The starting design was a 65-residue minibinder, with a basic N-terminal loop leading into two helices. It had no well-defined position on its target, a sequence from a Pseudomonas GAF domain protein-diguanylate cyclase. Every structure and outcome described here was computed, and none was measured.

Target sequence: MRFSNTHADNPLITRAESCAIAEIEATASTLQLVSRLTQMRFVSIAKFTESDWVACAVYDAVHFGIAPGDTFALESSLCNAMRFDHKTLVIPRLSQDPKYHDHPNVGLYGFESYVAIPIFFSNGTLFGSLCAIDSQPALLDDPDVISTLEIIAKLIGLIFSMHINQQDHAS

Starting binder: MKKRRRLSDEKRLEIYEELLELMFDLLHRLGDLFYFDGGEDLEKYFAPLLKLYRFYRRYKRKYRR

Backbone model:
């Protein structure tokens, strides 16, 4: 019942992408399961455009106030490098991370743990990321947790690819 | 300053059972909604599920023992 028309009206999110997001949200509490597995209270599926990080789906139990459709400058985000290296980013404690402890998001939003897993279309191009964030450190030393998130991100990418292929055939 | 506790094996098993249920439901719905007529490699869907199933089996074995 609760499909937000925000995705359908957002110029940065296509109709095929909106349908795929709705399918993911309608099937199960995928983001809540990611939150339970990681013990991180913010989870999102984000689309990367050339310039923007676009919140496509959000589970926000930490109350950062980010909602579906919200956009942020990708260049200034913690996961900006993913556009180029396509690598999973795992930061269990930002305040002690030698590369990111001075990142503006740490002071500005109070992020302390950050995970971003790339989501690829089935043809290998980058859609965006499966992102988990918390204001507390996260216990992320179990490689099964990160591997599970990568599996989830792969399935999300396949769902997106199928909806995009379906839209191409229907048009 | 409370430290987060590591998830127990019982809670991990519960989560993996729910993930498997979710993934099978997704595959069933995709099969109903999208006719797999030639553009997609079926292995792409089963390989991730098989890996997830192996994690589930590992935790189930540990929990029962």
């Amino acid at each position: 019942m609760r499909f937000s028309n925000t995705h359908a009206d957002n110029p940065l999110i296509t109709r095929a992408e909106s349908c795929a997001i709705a399918e993911i949200e309608a099937t199960a509490s995928t983001l809540q399961l990611v939150s339970r597995l990681t013990q991180m209270r913010f989870v999102s599926i984000a689309k990367f455009t050339e310039s923007d990080w676009v919140a496509c789906a959000v589970y926000d139990a930490v109350h950062f106030g980010i909602a579906p459709g919200d956009t942020f400058a990708l260049e200034s985000s913690l996961c900006n490098a993913m556009r180029f290296d396509h690598k999973t980013l795992v930061i269990p404690r930002l305040s002690q991370d030698p590369k990111y402890h001075d990142h503006p998001n740490v002071g500005l939003y109070g992020f302390e743990s950050y995970v971003a897993i790339p989501i690829f279309f089935s043809n290998g191009t980058l859609f965006g990321s499966l992102c988990a964030i918390d204001s507390q450190p996260a216990l992320l030393d179990d490689p099964d947790v990160i591997s599970t998130l990568e599996i989830i991100a792969k399935l999300i990418g396949l769902i997106f690819s199928m909806h995009i292929n379906q839209q191409d055939h229907a048009s | 300053m409370k430290k987060r506790r590591r998830l127990s094996d019982e809670k991990r098993l519960e989560i993996y059972e729910e993930l498997l249920e979710l993934m099978f439901d997704l595959l069933h719905r995709l099969g109903d909604l999208f006719y797999f007529d030639g553009g997609e490699d079926l292995e792409k869907y089963f390989a991730p599920l098989l890996k997830l199933y192996r994690f589930y089996r590992r935790y189930k074995r540990k929990y029962r023992r």

Each step made one or more substitutions in the binder and compared the result with the template, meaning the best design up to that point.

## Step 1: Positions 19 and 30

L19V/L30F, both in the binder's first helix, was predicted to impair binding. One leucine became a shorter, β-branched valine and the other a bulkier aromatic residue. Neither design could be placed reliably on the target, so contacts could not explain the loss. The starting design remained the template.

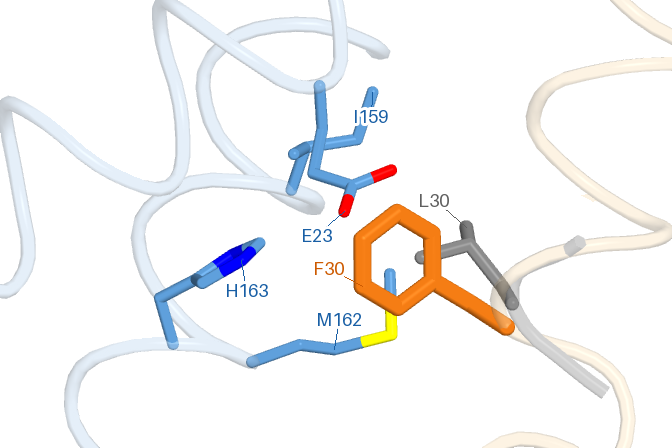
L30F near target E23, I159, M162 and H163, with the old side chain in gray, the new one in orange and target residues in blue. In every panel, a dashed line is a polar contact in that particular model; the discussion ignores those that don't recur across predictions.

## Step 2: Positions 16 and 55

With Y16F/F55M, the modelled interaction got weaker. The first helix lost a hydroxyl able to form hydrogen bonds, and the second traded a rigid ring for a flexible chain. The pose was still uncertain and gave no way to tell which mattered. Both substitutions were dropped.

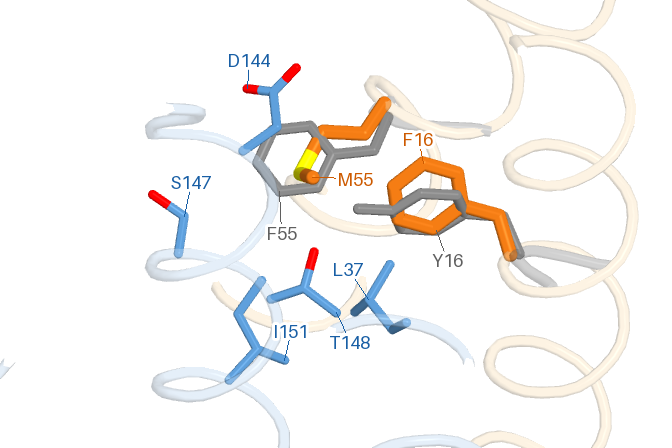
Y16F and F55M with target L37, D144, S147, T148 and I151.

## Step 3: Positions 5, 29 and 55

R5K/R29Q/F55S was inferior by the score and was not kept. It preserved a positive charge in the N-terminal loop, removed one from the first helix and put a small polar residue in the second. Serine offers little hydrophobic surface, but without a settled pose that was only one possible cause.

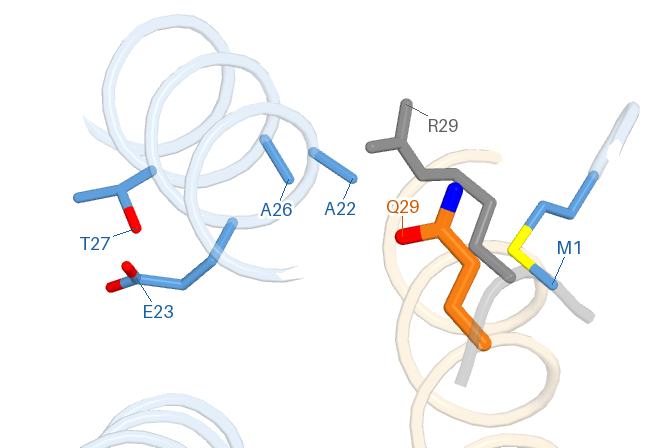
R29Q with target A22, E23, A26 and T27.

## Step 4: Position 34

F34H left predicted binding about the same. Histidine kept a flat ring late in the first helix while making it more polar, and it formed no consistent contact with the target. The phenylalanine had no dependable contacts for comparison, and the template stayed as it was.

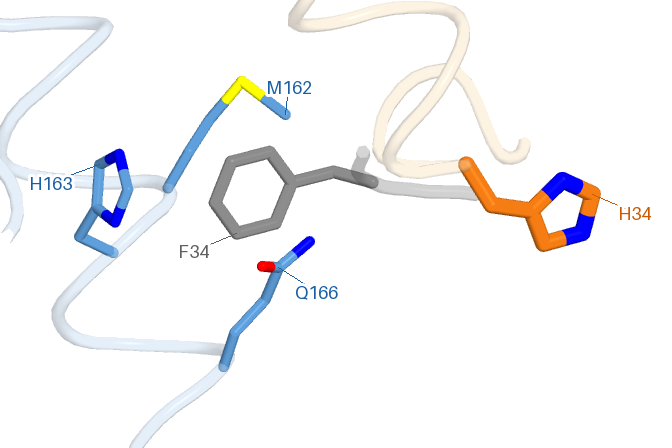
F34H beside target M162, H163 and Q166.

## Step 5: Positions 15, 19 and 30

I15K/L19V/L30T was expected to hurt. Three aliphatic residues of the first helix became charged, smaller or polar. Valine and threonine also favor helices less than leucine does, so either hydrophobic surface or helix stability may have suffered. No trustworthy pose emerged to distinguish these explanations, and the variant was discarded.

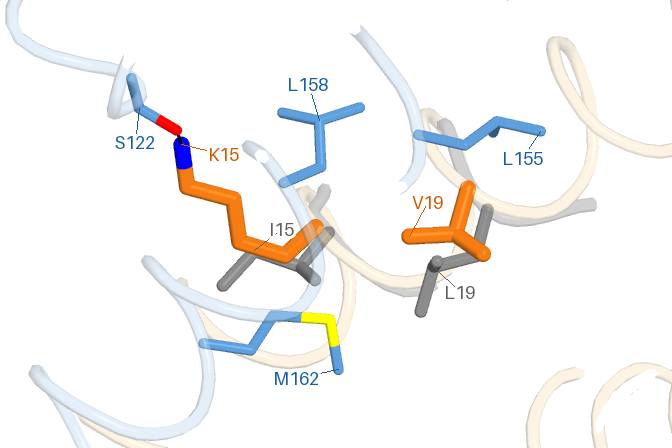
I15K and L19V with target S122, L155, L158 and M162, the old binder overlaid on the new pose.

## Step 6: Positions 12 and 58

The modelled interaction weakened with R12N/R58Y. Each helix gave up an arginine, and with it the chance of a salt bridge at that position. The binder's placement stayed ambiguous, so no particular lost pairing could be identified. The template kept both arginines.

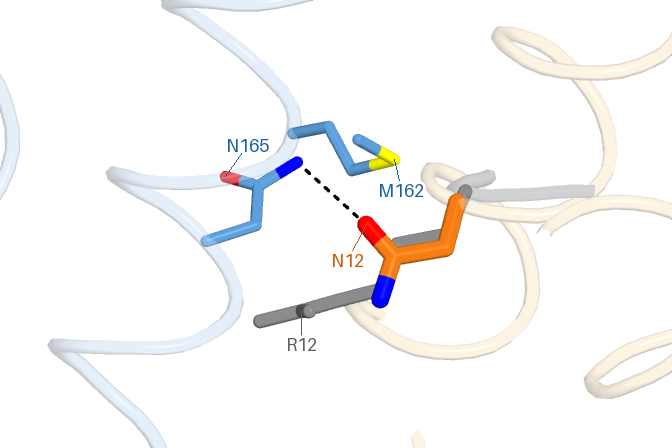
R12N with target M162 and N165, the old binder overlaid on the new pose.

## Step 7: Positions 12, 51 and 58

R12H/K51I/R58E was predicted to impair binding and was set aside. The same arginines were replaced, one by an acidic residue, and a lysine in the second helix became hydrophobic. Steps 6 and 7 together hinted that positive charge was useful, although neither isolated a position or produced a reliable complex.

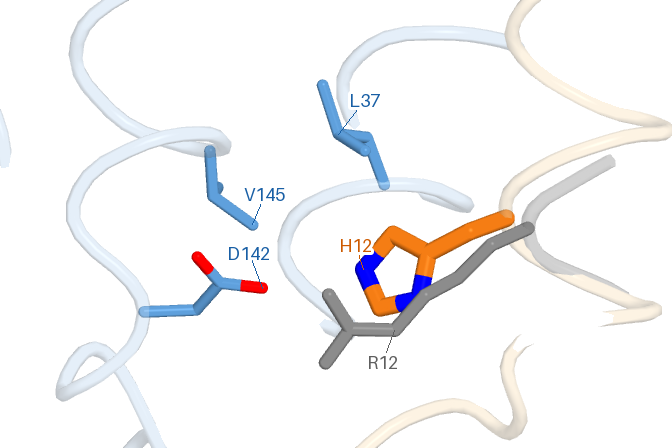
R12H near target L37, D142 and V145.

## Step 8: Positions 34, 36 and 58

F34L/F36V/R58P scored as inferior to the template. It removed two aromatic rings from the end of the first helix and introduced proline into the second. Proline lacks the backbone NH used in helical hydrogen bonding, so it may have distorted that helix. The unresolved pose left the cause open, and nothing was carried forward.

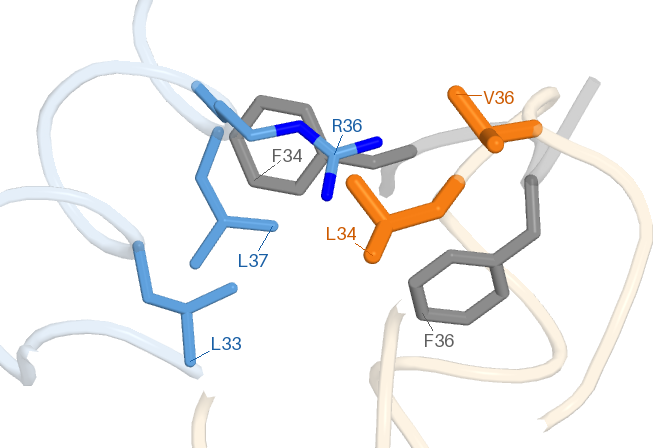
F34L and F36V with target L33, R36 and L37, the old binder overlaid on the new pose.

## Step 9: Position 45

Y45M was expected neither to help nor to hurt appreciably. Methionine retained hydrophobic bulk in the second helix without the ring or hydroxyl. Since neither design docked convincingly, the tie revealed little about what this position needed. Tyrosine was retained.

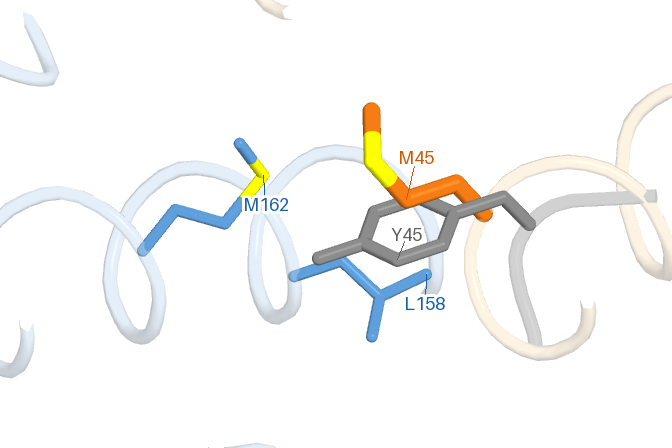
Y45M near target L158 and M162.

## Step 10: Positions 4 and 22

R4K/L22V was predicted to improve binding, and it became the new template. The binder now took up a defined pose. In its N-terminal loop, K4 hydrogen-bonded to the backbone of target Q39 and P137, lay against Q39 and formed a salt bridge with target D134. V22, in the first helix, only grazed target T27, S29, T30 and L33.

A lysine amino group suits a site offering backbone carbonyls and a carboxylate, and the shorter valine may have let the helix settle closer. These were only inferences: the old residues had no defined contacts, and neither substitution was tried alone.

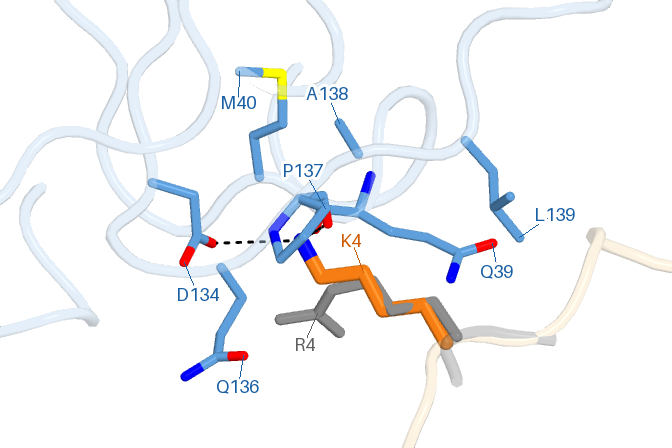
R4K with target Q39, D134, P137 and L139.

## Step 11: Positions 19, 34 and 48

L19F/F34M/P48I made the modelled interaction weaker. In the template, binder L19 rested against target L33 and I152, and F34 against target M162, H163 and Q166. P48, in the second helix, touched target K154 and L155. The variant lost this defined pose. All three replacements were hydrophobic, which suggested that shape mattered as well as oiliness, though no single substitution could be blamed. The template was unchanged.

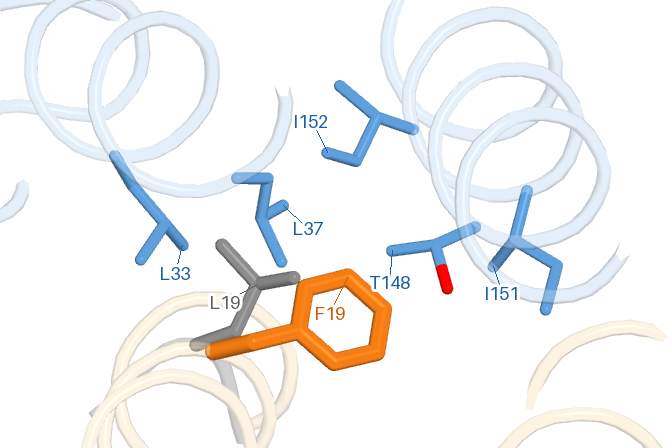
L19F among target L33, L37, T148, I151 and I152.

## Step 12: Positions 19, 52 and 55

L19I/L52N/F55R was expected to hurt and was rejected. Besides the contacts of L19, the template had L52 brushing target T148 and I151, and F55 lying against target S147 and I151. No dependable pose survived the substitutions. Placing polar and charged groups beside the target's hydrophobic I151 was a plausible cost. Valine, phenylalanine and isoleucine at binder position 19 had now all appeared in lower-ranked variants, but always with other changes.

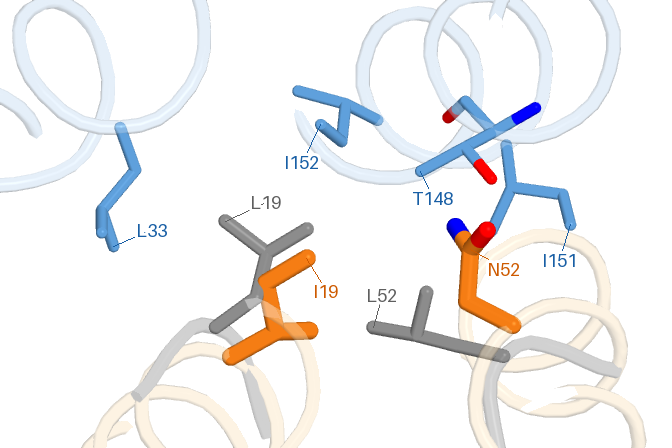
L19I and L52N with target L33, T148, I151 and I152, the variant overlaid on the earlier design's pose.

## Step 13: Position 48

P48G was superior by the score and joined the template. Where proline had pressed against target K154 and L155, glycine made only glancing contact with target I151 and L155. Elsewhere, binder R6 reached target L139, F36 reached target Q166, and D41 gained a hydrogen bond to target S122. Binder M23 lost its contact with target T30, and F55 moved off target S147 and I151.

Glycine itself offered almost no surface, so the benefit probably came from the binder reseating. Removing the proline ring may have freed the second helix or made room beside the target. The latter would also fit the result with bulky isoleucine in step 11.

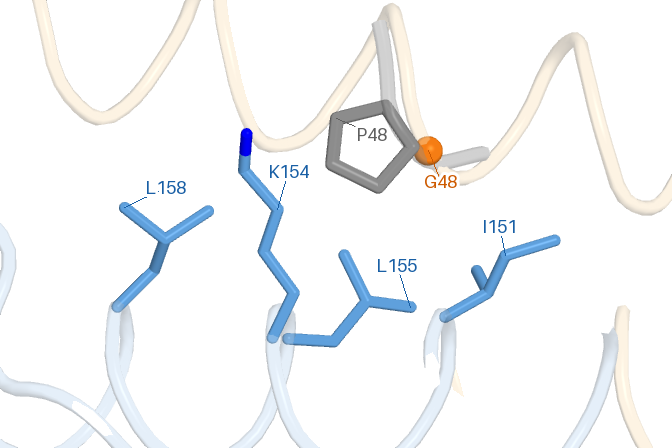
P48G facing target I151, K154, L155 and L158.

## Step 14: Position 23

The modelled interaction grew stronger with M23F, which was carried forward. Methionine in the binder's first helix had touched target L155, whereas phenylalanine kept that contact and extended to target T30 and I152. A broad, rigid ring plausibly filled this largely nonpolar space between target helices better than a thin, flexible chain. Binder L30 also met target E23 and F55 returned to target I151, while L26 lost touch with target I159.

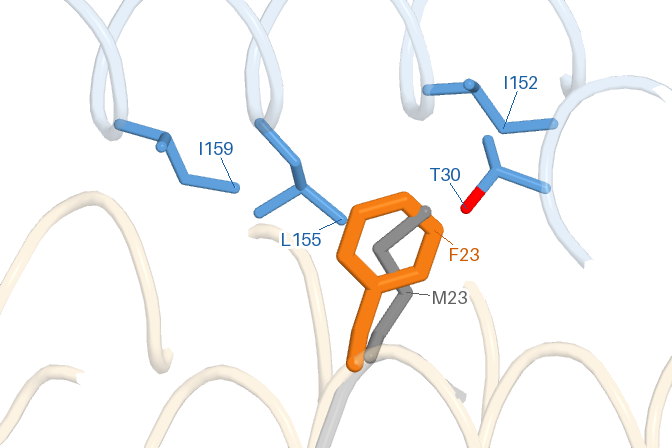
M23F among target T30, I152, L155 and I159.

## Step 15: Position 52

L52P was predicted to impair binding severely. Leucine had sat against target I151, and with proline the binder no longer had a credible pose. This single substitution probably both removed a hydrophobic contact and disrupted the second helix. Asparagine, tried here in step 12, is likewise poor at hydrophobic packing and at supporting helices. The template kept L52.

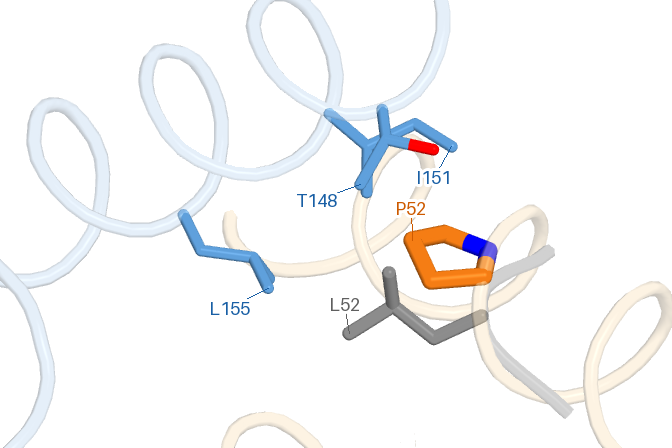
L52P with target T148, I151 and L155, the variant overlaid on the earlier design's pose.

## Step 16: Positions 41, 55 and 58

D41L/F55L/R58K, all in the second helix, was expected to help and was adopted. D41 had hydrogen-bonded to target S122 and touched target L158 and M162, whereas L41 lay against target S161 and M162. Exchanging a carboxylate for leucine beside a methionine may have been worth the lost hydrogen bond.

F55 had covered target D144, S147 and I151, but the smaller L55 touched only D144. K58 preserved the arginine's salt bridge to target D144, unlike the earlier replacements at 58, none of which was positively charged. Binder L26 also regained target I159. The individual contributions of the three substitutions could not be separated.

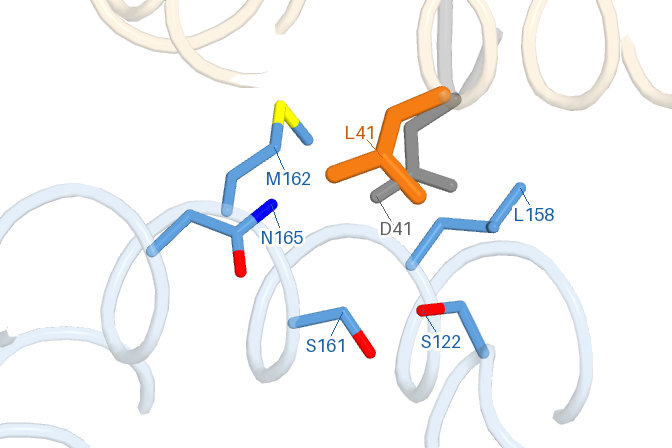
D41L with target S122, L158, S161 and M162.

## The resulting design

The best design overall carried R4K/L22V/M23F/D41L/P48G/F55L/R58K. It was far superior to the start by the score, and its interface was predicted with confidence.

Final binder: MKKKRRLSDEKRLEIYEELLEVFFDLLHRLGDLFYFDGGELLEKYFAGLLKLYRLYRKYKRKYRR

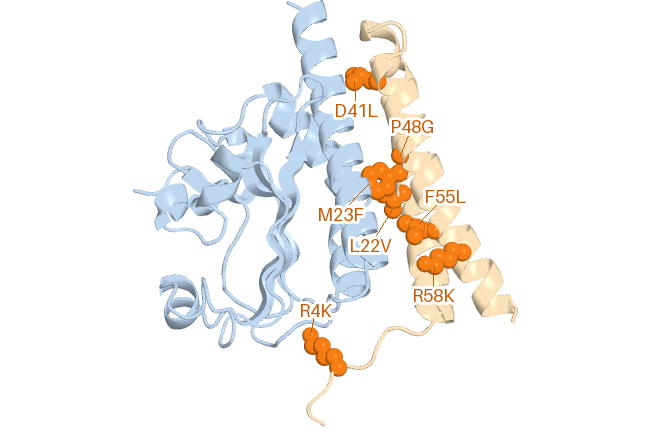
The whole final complex, with the target in pale blue, the binder in pale orange and the side chains that differ from the start as orange spheres.

## What the predictions favor

The predictions favored hydrophobic side chains along the target's helices. Binder L19 met target L33 and I152, F23 met T30, I152 and L155, and L26 and L30 met I159. Binder L33, F34, L41 and Y45 gathered around target M162, with Y45 also covering L155, L158 and I159, while L52 rested on I151. The clearest isolated gains came from an aromatic ring at binder position 23 and glycine in place of proline at 48.

Around this core, the models favored charged and hydrogen-bonding groups. Binder R6, R12 and K58 paired with target D141, D142 and D144, respectively, and binder E18 with target R36. Binder Y16 and Y59 hydrogen-bonded to target T148 and D144. K4 held the backbone of target Q39 and P137, although its salt bridge to D134 was absent from the final model.

The results argued most strongly against proline at binder position 52. More tentatively, because the evidence came from combined substitutions, they argued against replacing L19, putting polar residues at 52 or 55, and removing the positive charges at 12 and 58.